# Shaping a nanobody against a DUF3297 family protein

An isoleucine stood out in the site studied here: it lay in a strand whose backbone was open to hydrogen bonding with a binder loop. The target was a DUF3297 family protein from Caulobacteraceae, and the binder was a nanobody. Everything said here about structures and binding came from computed predictions, not measurements.

Target sequence: MADDLPDRLCTNPRSPYYDETLLQQGIGIRFRGEEKTNVDEYCVSEGWVKVAVGNKVDRKGNPMTIKLSGPVEPYLKPNE

Starting nanobody: QVQLQESGGGSVQAGGSLRLSCVASGSIRYINSMDWYRQAPGKQRELVAGILIRGRTKYGDFVKGRFTISRDNAKNTVYLQMDSLKPEDTAVYYCAAVVIFSLSRRERYWGHGTQVTVSS

Predicted starting complex, target first:
């Protein structure tokens, strides 16, 4: 369990779950027990991640994503 | 890919002012921050100022209120207003941007730099 990481975190600055200070460092995500590097948003309590679908965007310029259900374990990566 | 283009550098007398601009183009992902760094010959590159996407700013200790960073999100542009310039500020000034590709992956991009020369 990663200390001090929020239950939900999102890369989209328009989201209420965006944290501009925290996102200056990398966030590791284990999903279903395995490292997943293409996660755009997670929620631990609801048990899901959102992953980008290629480089496509919606009409508002937000990346298109799909939601995958399962256990989520975020952690802080070393910052350099 | 993100490309950064600096402009506004040049020569000025001590006590003078310059305004640097940096325009970002390319990637449709999220820019988390845009920063200015500088490097004088024989010295390490150092942070001058940074601004986060939501507007929070930071400055290197040597700035002491003389420089102001700002941005225009509509133009993907960041500015550095440099006032009360000193010969010690002479350096190449580089624009940098941190682009978020996922929660686990971010990359820093650098411009080519613009020379600032401050004469006594």
């Amino acid at each position: 369990m990663a200390d001090d990481l929020p239950d939900r975190l999102c890369t989209n600055p328009r989201s209420p779950y965006y944290d501009e200070t925290l996102l200056q460092q990398g966030i590791g995500i284990r999903f279903r027990g395995e490292e997943k590097t293409n996660v755009d948003e997670y929620c631990v309590s609801e048990g899901w991640v959102k992953v980008a679908v290629g480089n496509k965007v919606d009409r508002k310029g937000n990346p298109m994503t799909i939601k995958l259900s399962g256990p989520v374990e975020p952690y802080l990566k070393p910052n350099e | 890919q993100v490309q950064l283009q600096e402009s506004g550098g040049g020569s000025v007398q001590a006590g003078g002012s310059l305004r640097l601009s940096c325009v970002a183009s390319g990637s449709i992902r999220y820019i988390n921050s845009m920063d200015w760094y500088r490097q004088a010959p024989g010295k390490q590159r150092e942070l001058v100022a940074g601004i986060l996407i939501r507007g929070r700013t930071k400055y290197g200790d040597f700035v002491k209120g003389r420089f102001t960073i700002s941005r225009d999100n509509a133009k993907n542009t960041v500015y550095l207003q440099m006032d009360s310039l000193k010969p010690e500020d002479t350096a190449v000034y580089y624009c940098a941007a941190v682009v978020i590709f996922s929660l686990s992956r971010r990359e820093r991009y650098w411009g080519h730099g613009t020379q600032v020369t401050v004469s006594s």

Residues are numbered sequentially along each chain, without an antibody numbering scheme. The isoleucine was target I27, and the nanobody's CDR3 paired with it and with target V39. CDR1 lay near target P13 and D40, and CDR2 near target Y18 and E20. Each step was compared with the parent sequence, meaning the best design up to that point.

## Step 1: I28->V and I100->V

Binder I28 in CDR1 had no consistent contact, while I100 in CDR3 touched target T11. For the double valine variant, the interface was predicted to bind no differently. V100 still reached T11 and V28 stayed free, suggesting that neither lost methyl group mattered here. The parent sequence was kept.

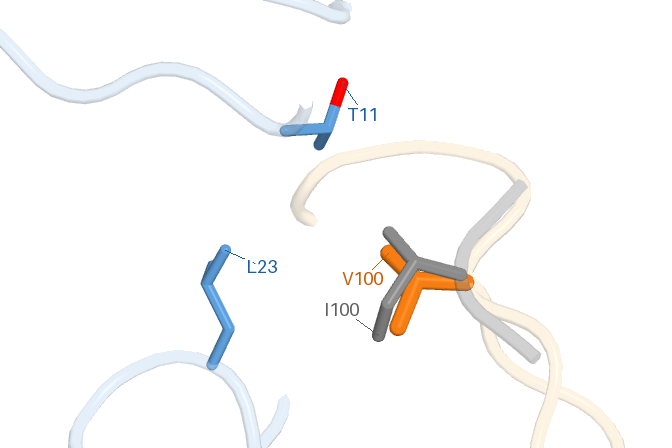
Binder I100->V beside target T11 and L23, with the old side chain gray, the new one orange and the target's residues blue. Here and below, any dashes link polar atoms that lie close in one sampled model; only those that persist from model to model count as bonds in the text.

## Step 2: R29->Q and L103->R

Binder R29 in CDR1 formed a salt bridge with target D40 and touched P63. Binder L103 in CDR3 nestled among target L9, T11, V39 and Y42. After these swaps, the binder showed a large loss in predicted affinity, and both were dropped. No reliable pose emerged. Burying a charge in that largely nonpolar pocket was a plausible cause, though neither swap was tested alone.

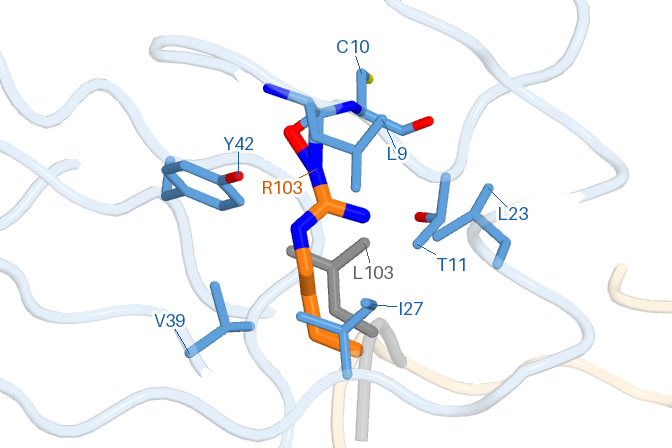
Binder L103->R with target L9, I27, V39 and Y42.

## Step 3: R29->K

This swap changed only the binder arginine that met target D40 and P63. With lysine, the binder appeared in the model to bind just as tightly. K29 kept both contacts, as suited another long, positive side chain. The parent sequence stayed.

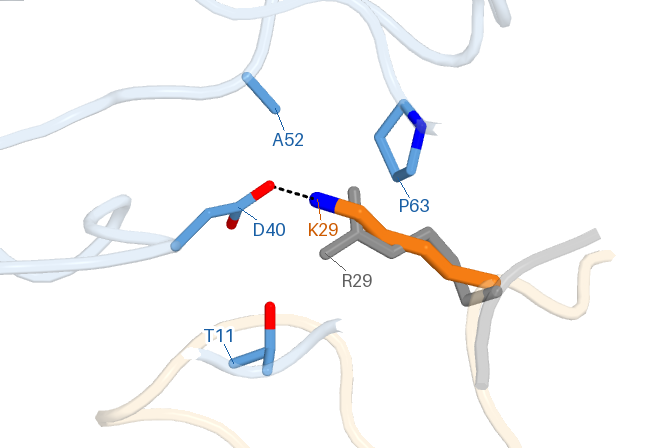
Binder R29->K with target D40 and P63.

## Step 4: L52->Y and L103->D

Binder L52 in CDR2 rested against target E20 and Q24, and L103 occupied the pocket by target V39. The takeaway was that predicted binding deteriorated sharply, so neither swap was kept. The complex could not be placed with confidence. Aspartate was probably ill suited to a nonpolar pocket bordered by target D40 and E41, but the tyrosine's share was unknown.

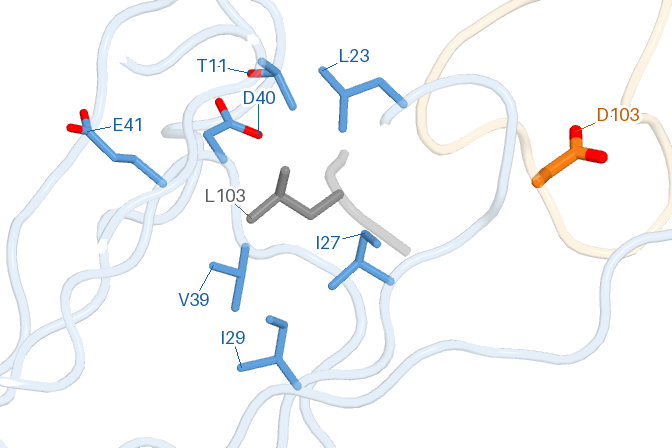
Binder L103->D, laid onto the earlier design's pose, with target I27, V39, D40 and E41.

## Step 5: N32->M and L52->G

Binder N32 in CDR1 hydrogen-bonded to target Y18 and the E20 backbone, while L52 touched target E20 and Q24. When both swaps were introduced, predicted binding improved, and the variant became the parent sequence.

M32 lay along target E20, L23 and Q24, whereas G52 only grazed E20. Nonpolar contact with this helix may have outweighed the lost hydrogen bonds, with glycine making room, but the two effects could not be separated.

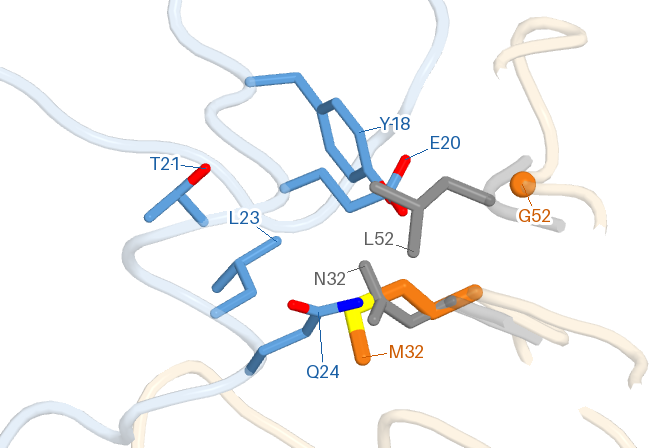
Binder N32->M and L52->G with target Y18, E20, L23 and Q24.

## Step 6: R29->N and S102->V

Binder R29 paired with target D40, and S102 in CDR3 hydrogen-bonded to the target T37 backbone and touched N38. For this variant, the interface was predicted to bind far worse, and it was discarded. N29 bonded to the target K60 backbone instead, while V102 met target N38 and V39 without the T37 bond. A branched side chain may have fitted poorly there, although either swap could have been responsible.

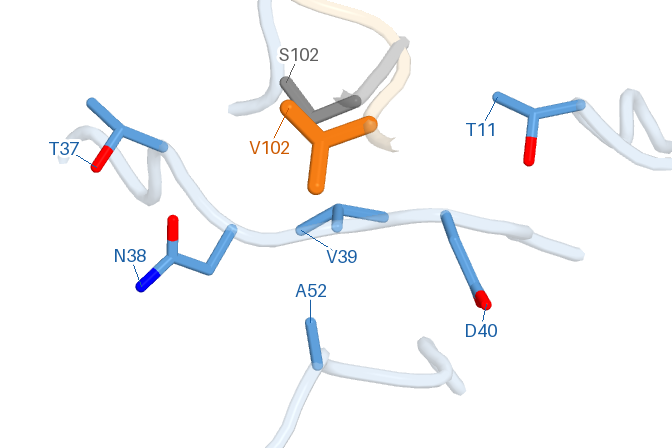
Binder S102->V with target T37, N38 and V39.

## Step 7: S104->R

Binder S104 in CDR3 hydrogen-bonded to the target I27 backbone. After the swap, predicted affinity was level with the parent sequence, which was retained. R104 paired backbones with I27 and formed a salt bridge with target E35, but also approached the positive target K77. Attraction and repulsion may have cancelled.

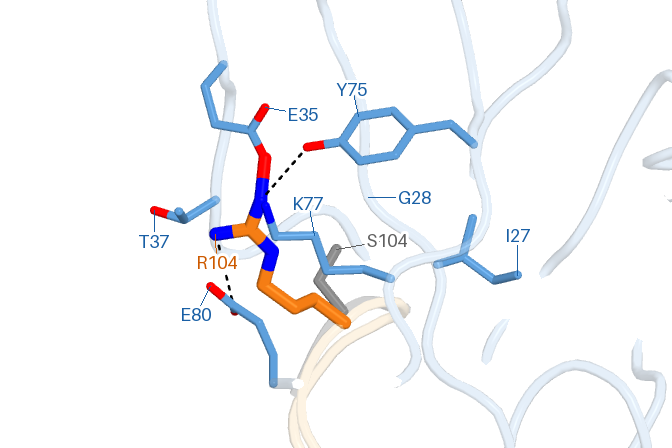
Binder S104->R with target I27, E35, T37 and K77.

## Step 8: M32->I and S102->G

Binder M32 touched target E20, L23 and Q24, and S102 bonded to target T37. With both swaps, the binder appeared just as tightly bound in the prediction, so the parent sequence stood. I32 kept L23 and Q24, while G102 made only glancing contacts. The serine's bond therefore seemed dispensable, as did the salt bridge from binder R29, which also disappeared.

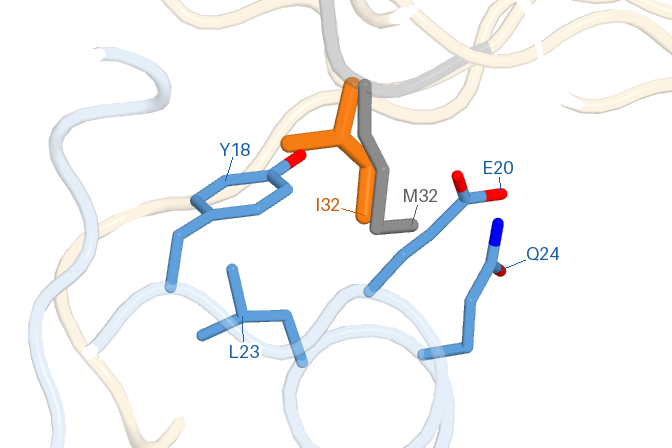
Binder M32->I with target E20, L23 and Q24.

## Step 9: R29->K and G52->E

Binder R29 met target D40 and P63, while G52 brushed target E20. The upshot was that predicted binding held steady, and neither swap was adopted. K29 again preserved its contacts. E52 touched E20 despite their like charges, suggesting a permissive position.

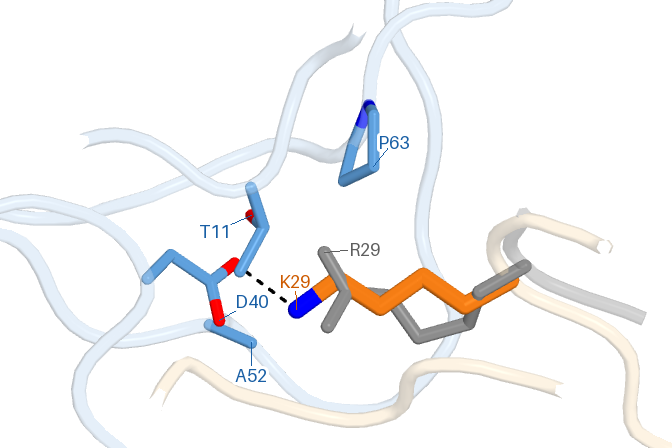
Binder R29->K with target T11, D40 and P63.

## Step 10: Y30->S and G52->Y

Binder Y30 in CDR1 covered target T11, N12, P13 and P63 and hydrogen-bonded to N62; G52 had little contact. Once both swaps were made, predicted binding stayed about the same, leaving the parent sequence in place. S30 lost those contacts, while Y52 touched target E20 and hydrogen-bonded to Q24. One ring may have compensated for the other.

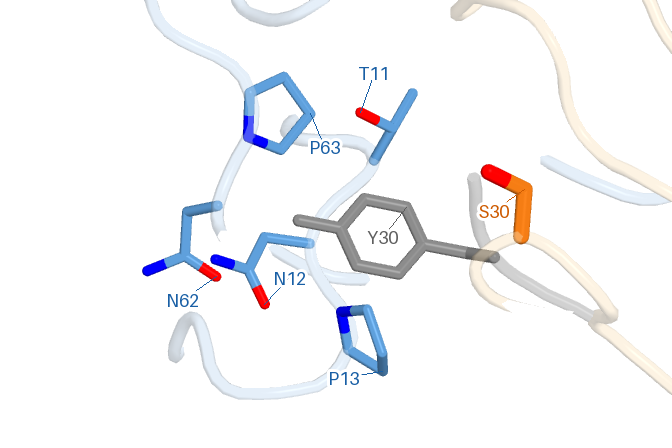
Binder Y30->S with target N12, P13, N62 and P63.

## Step 11: I53->F and S102->L

Binder I53 in CDR2 touched target P13 and Y18, and S102 bonded to target T37. For this variant, the modelled interface bound worse, and it was set aside. F53 lost Y18 but gained a backbone hydrogen bond to target E20. L102 reached target N38, V39 and D40, while binder L103 lost its backbone pairing with target I27. Bulk at 102 may have displaced the loop, though the phenylalanine could also have contributed.

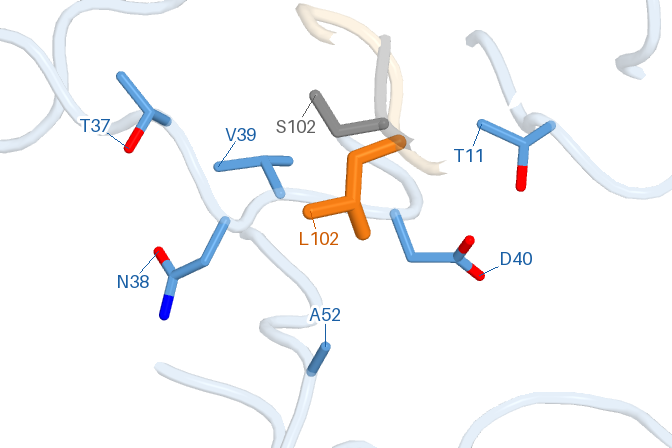
Binder S102->L with target T37, N38, V39 and D40.

## Step 12: R29->Y and L103->T

Binder R29 held target D40, while L103 filled its pocket and paired backbones with target I27 and V39. After these swaps, the binder showed a gain in predicted affinity and became the parent sequence.

Y29 hydrogen-bonded to target N55, and binder I28 now reached target V57. T103 touched fewer residues but kept both backbone pairings and added a hydrogen bond to the I27 backbone. Threonine may have suited the strand edge by offering both a hydroxyl and a methyl group, although the credit belonged to the pair.

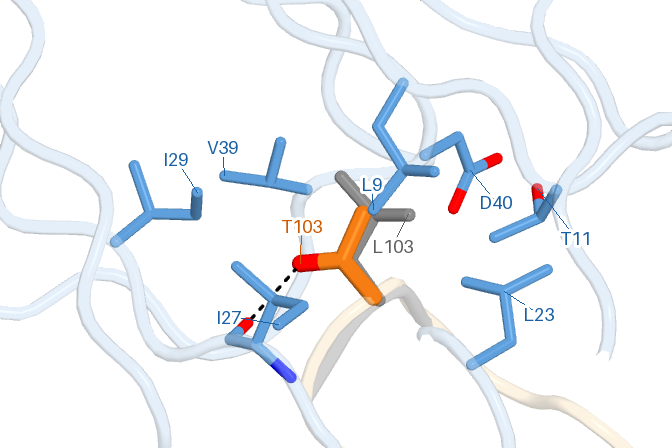
Binder L103->T with target L9, I27 and V39.

## Step 13: Y29->F and T103->S

Binder Y29 bonded to target N55, and T103 sat against target L9 and V39. With these swaps, the binder appeared far less tightly bound in the prediction, and both were rejected. No dependable pose remained to inspect. Only a hydroxyl at 29 and a methyl at 103 had been removed, so at least one probably mattered.

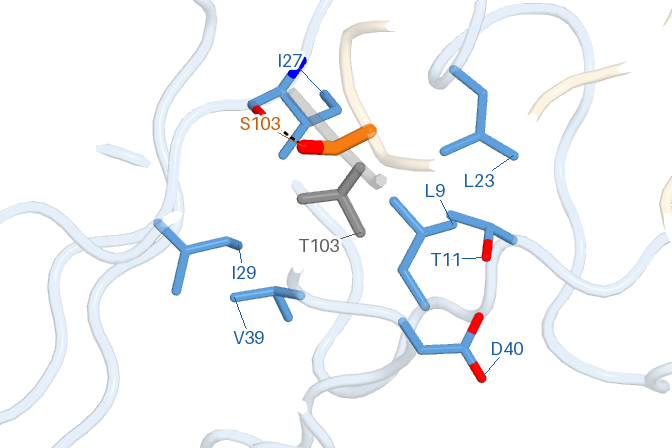
Binder T103->S with target L9, I27 and V39.

## Step 14: R54->K and S104->R

Binder R54 in CDR2 bonded to the backbones of target P13 and S15 and touched Y18; S104 paired with target I27. The takeaway was that predicted binding deteriorated, so the parent sequence remained. K54 lost the S15 bond. R104 again bridged to target E35, but both it and binder R106 lay near target K77. Since S104->R had been neutral in an earlier parent sequence, lysine was the likelier cause, though charge crowding remained possible.

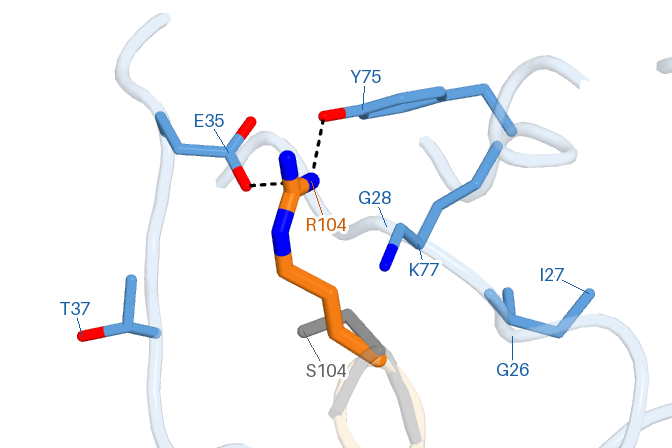
Binder S104->R with target I27, E35, Y75 and K77.

## Step 15: I28->V and F101->W

Binder I28 now touched target N55 and V57, while F101 in CDR3 skimmed target D40. When both swaps were introduced, predicted binding weakened, and neither was kept. V28 lost its contacts, W101 gained none, and binder Y30 slipped from target T11 and N12. Unlike in step 1, isoleucine had contacts to lose, which may explain the difference, although tryptophan could not be excluded.

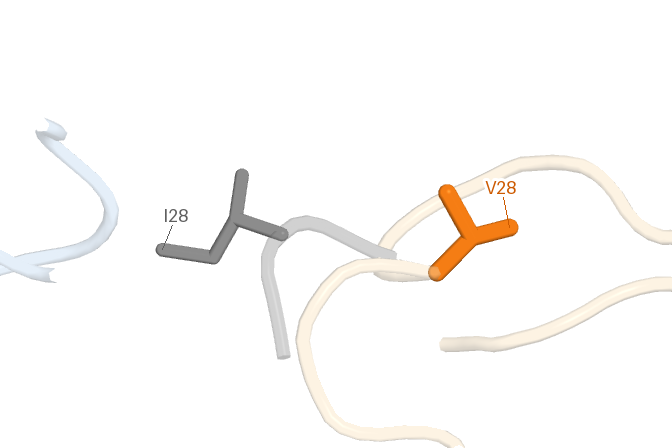
Binder I28->V, with the old binder laid onto the new pose and no target residue close enough to draw.

## Step 16: I53->A

Binder I53 lay against target P13 and Y18. For the alanine variant, the interface was predicted to bind better, making it the parent sequence. A53 kept P13 and gained a backbone hydrogen bond to target E20, while binder Y30 settled against target N62. F53 had made the same E20 bond, so alanine's small size may also have helped the loops fit.

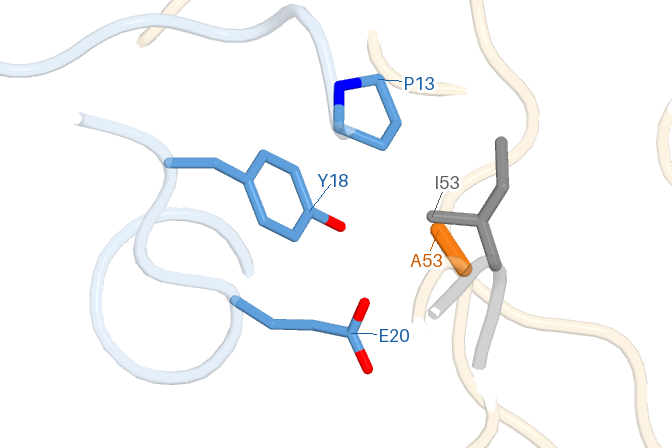
Binder I53->A with target P13, Y18 and E20.

## Step 17: T103->F and S104->T

Binder T103 touched target L9, L23, I27 and V39, and both it and S104 paired backbones with I27. After these swaps, the binder showed a large loss in predicted affinity, and they were dropped. F103 touched more of the pocket, but neither new residue paired with I27. Broader contact apparently could not replace those hydrogen bonds.

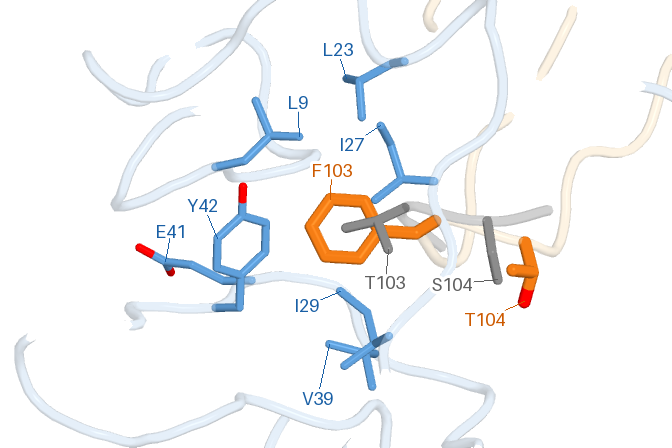
Binder T103->F and S104->T with target L9, I27, V39 and Y42.

## Step 18: I100->R and T103->I

Binder I100 touched target T11 and L23, while T103 bonded to target I27 and V39. With both swaps, the binder appeared in the model to bind far less tightly, so the parent sequence stood. R100 added a bond to the L23 backbone. I103 made wider contact, but backbone pairing with I27 vanished at both 103 and 104. That loss was a likely cause, though the arginine's role was unresolved.

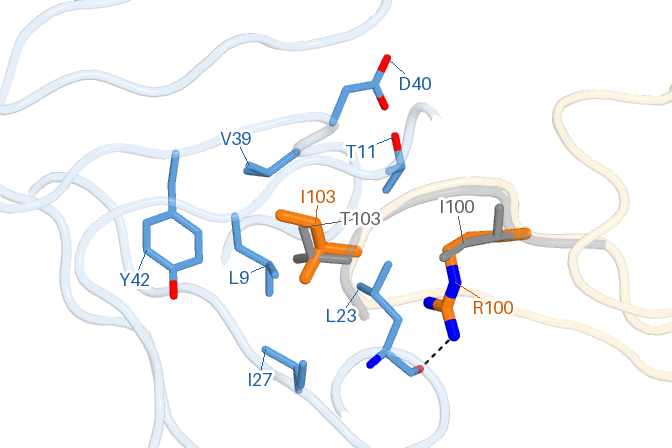
Binder T103->I and I100->R with target L9, L23, I27 and V39.

## The resulting design

The best design came from step 16 and carried R29->Y, N32->M, L52->G, I53->A and L103->T. Its predicted binding was far better than the starting nanobody's, and its interface was modelled with confidence.

Final nanobody: QVQLQESGGGSVQAGGSLRLSCVASGSIYYIMSMDWYRQAPGKQRELVAGIGARGRTKYGDFVKGRFTISRDNAKNTVYLQMDSLKPEDTAVYYCAAVVIFSTSRRERYWGHGTQVTVSS

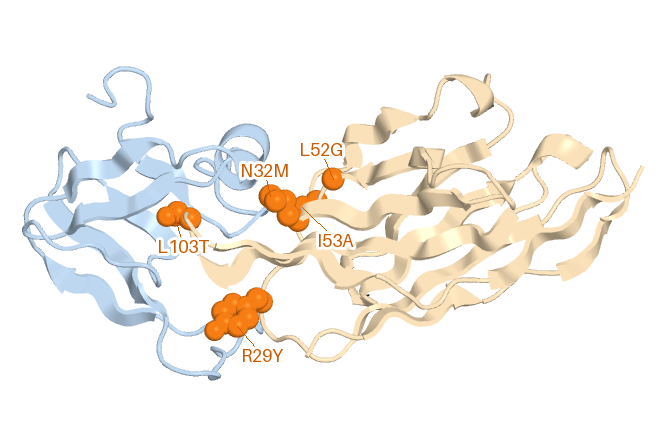
The final complex, with the target pale blue, the binder pale orange and the side chains that differ from the start as orange spheres.

## What this target wanted from a binder

The predictions favored a CDR3 paired with the backbones of target I27 and V39. Threonine at binder 103, introduced with tyrosine at 29, served this arrangement best, with serines on either side. Variants with a charge at 103, bulk at 102, or extra pocket contact at the expense of I27 pairing fared poorly, though each carried a second swap.

Elsewhere, the predictions favored a nonpolar residue at binder 32 against target L23 and Q24, and alanine at 53 beside target P13. They also supported keeping binder R54 for the backbones of target P13 and S15, and binder I28 for target N55 and V57. Binder Y30 made broad contact but seemed replaceable alongside tyrosine at 52, a tolerant position. A salt bridge to target D40 was optional, and one to target E35 brought no predicted gain.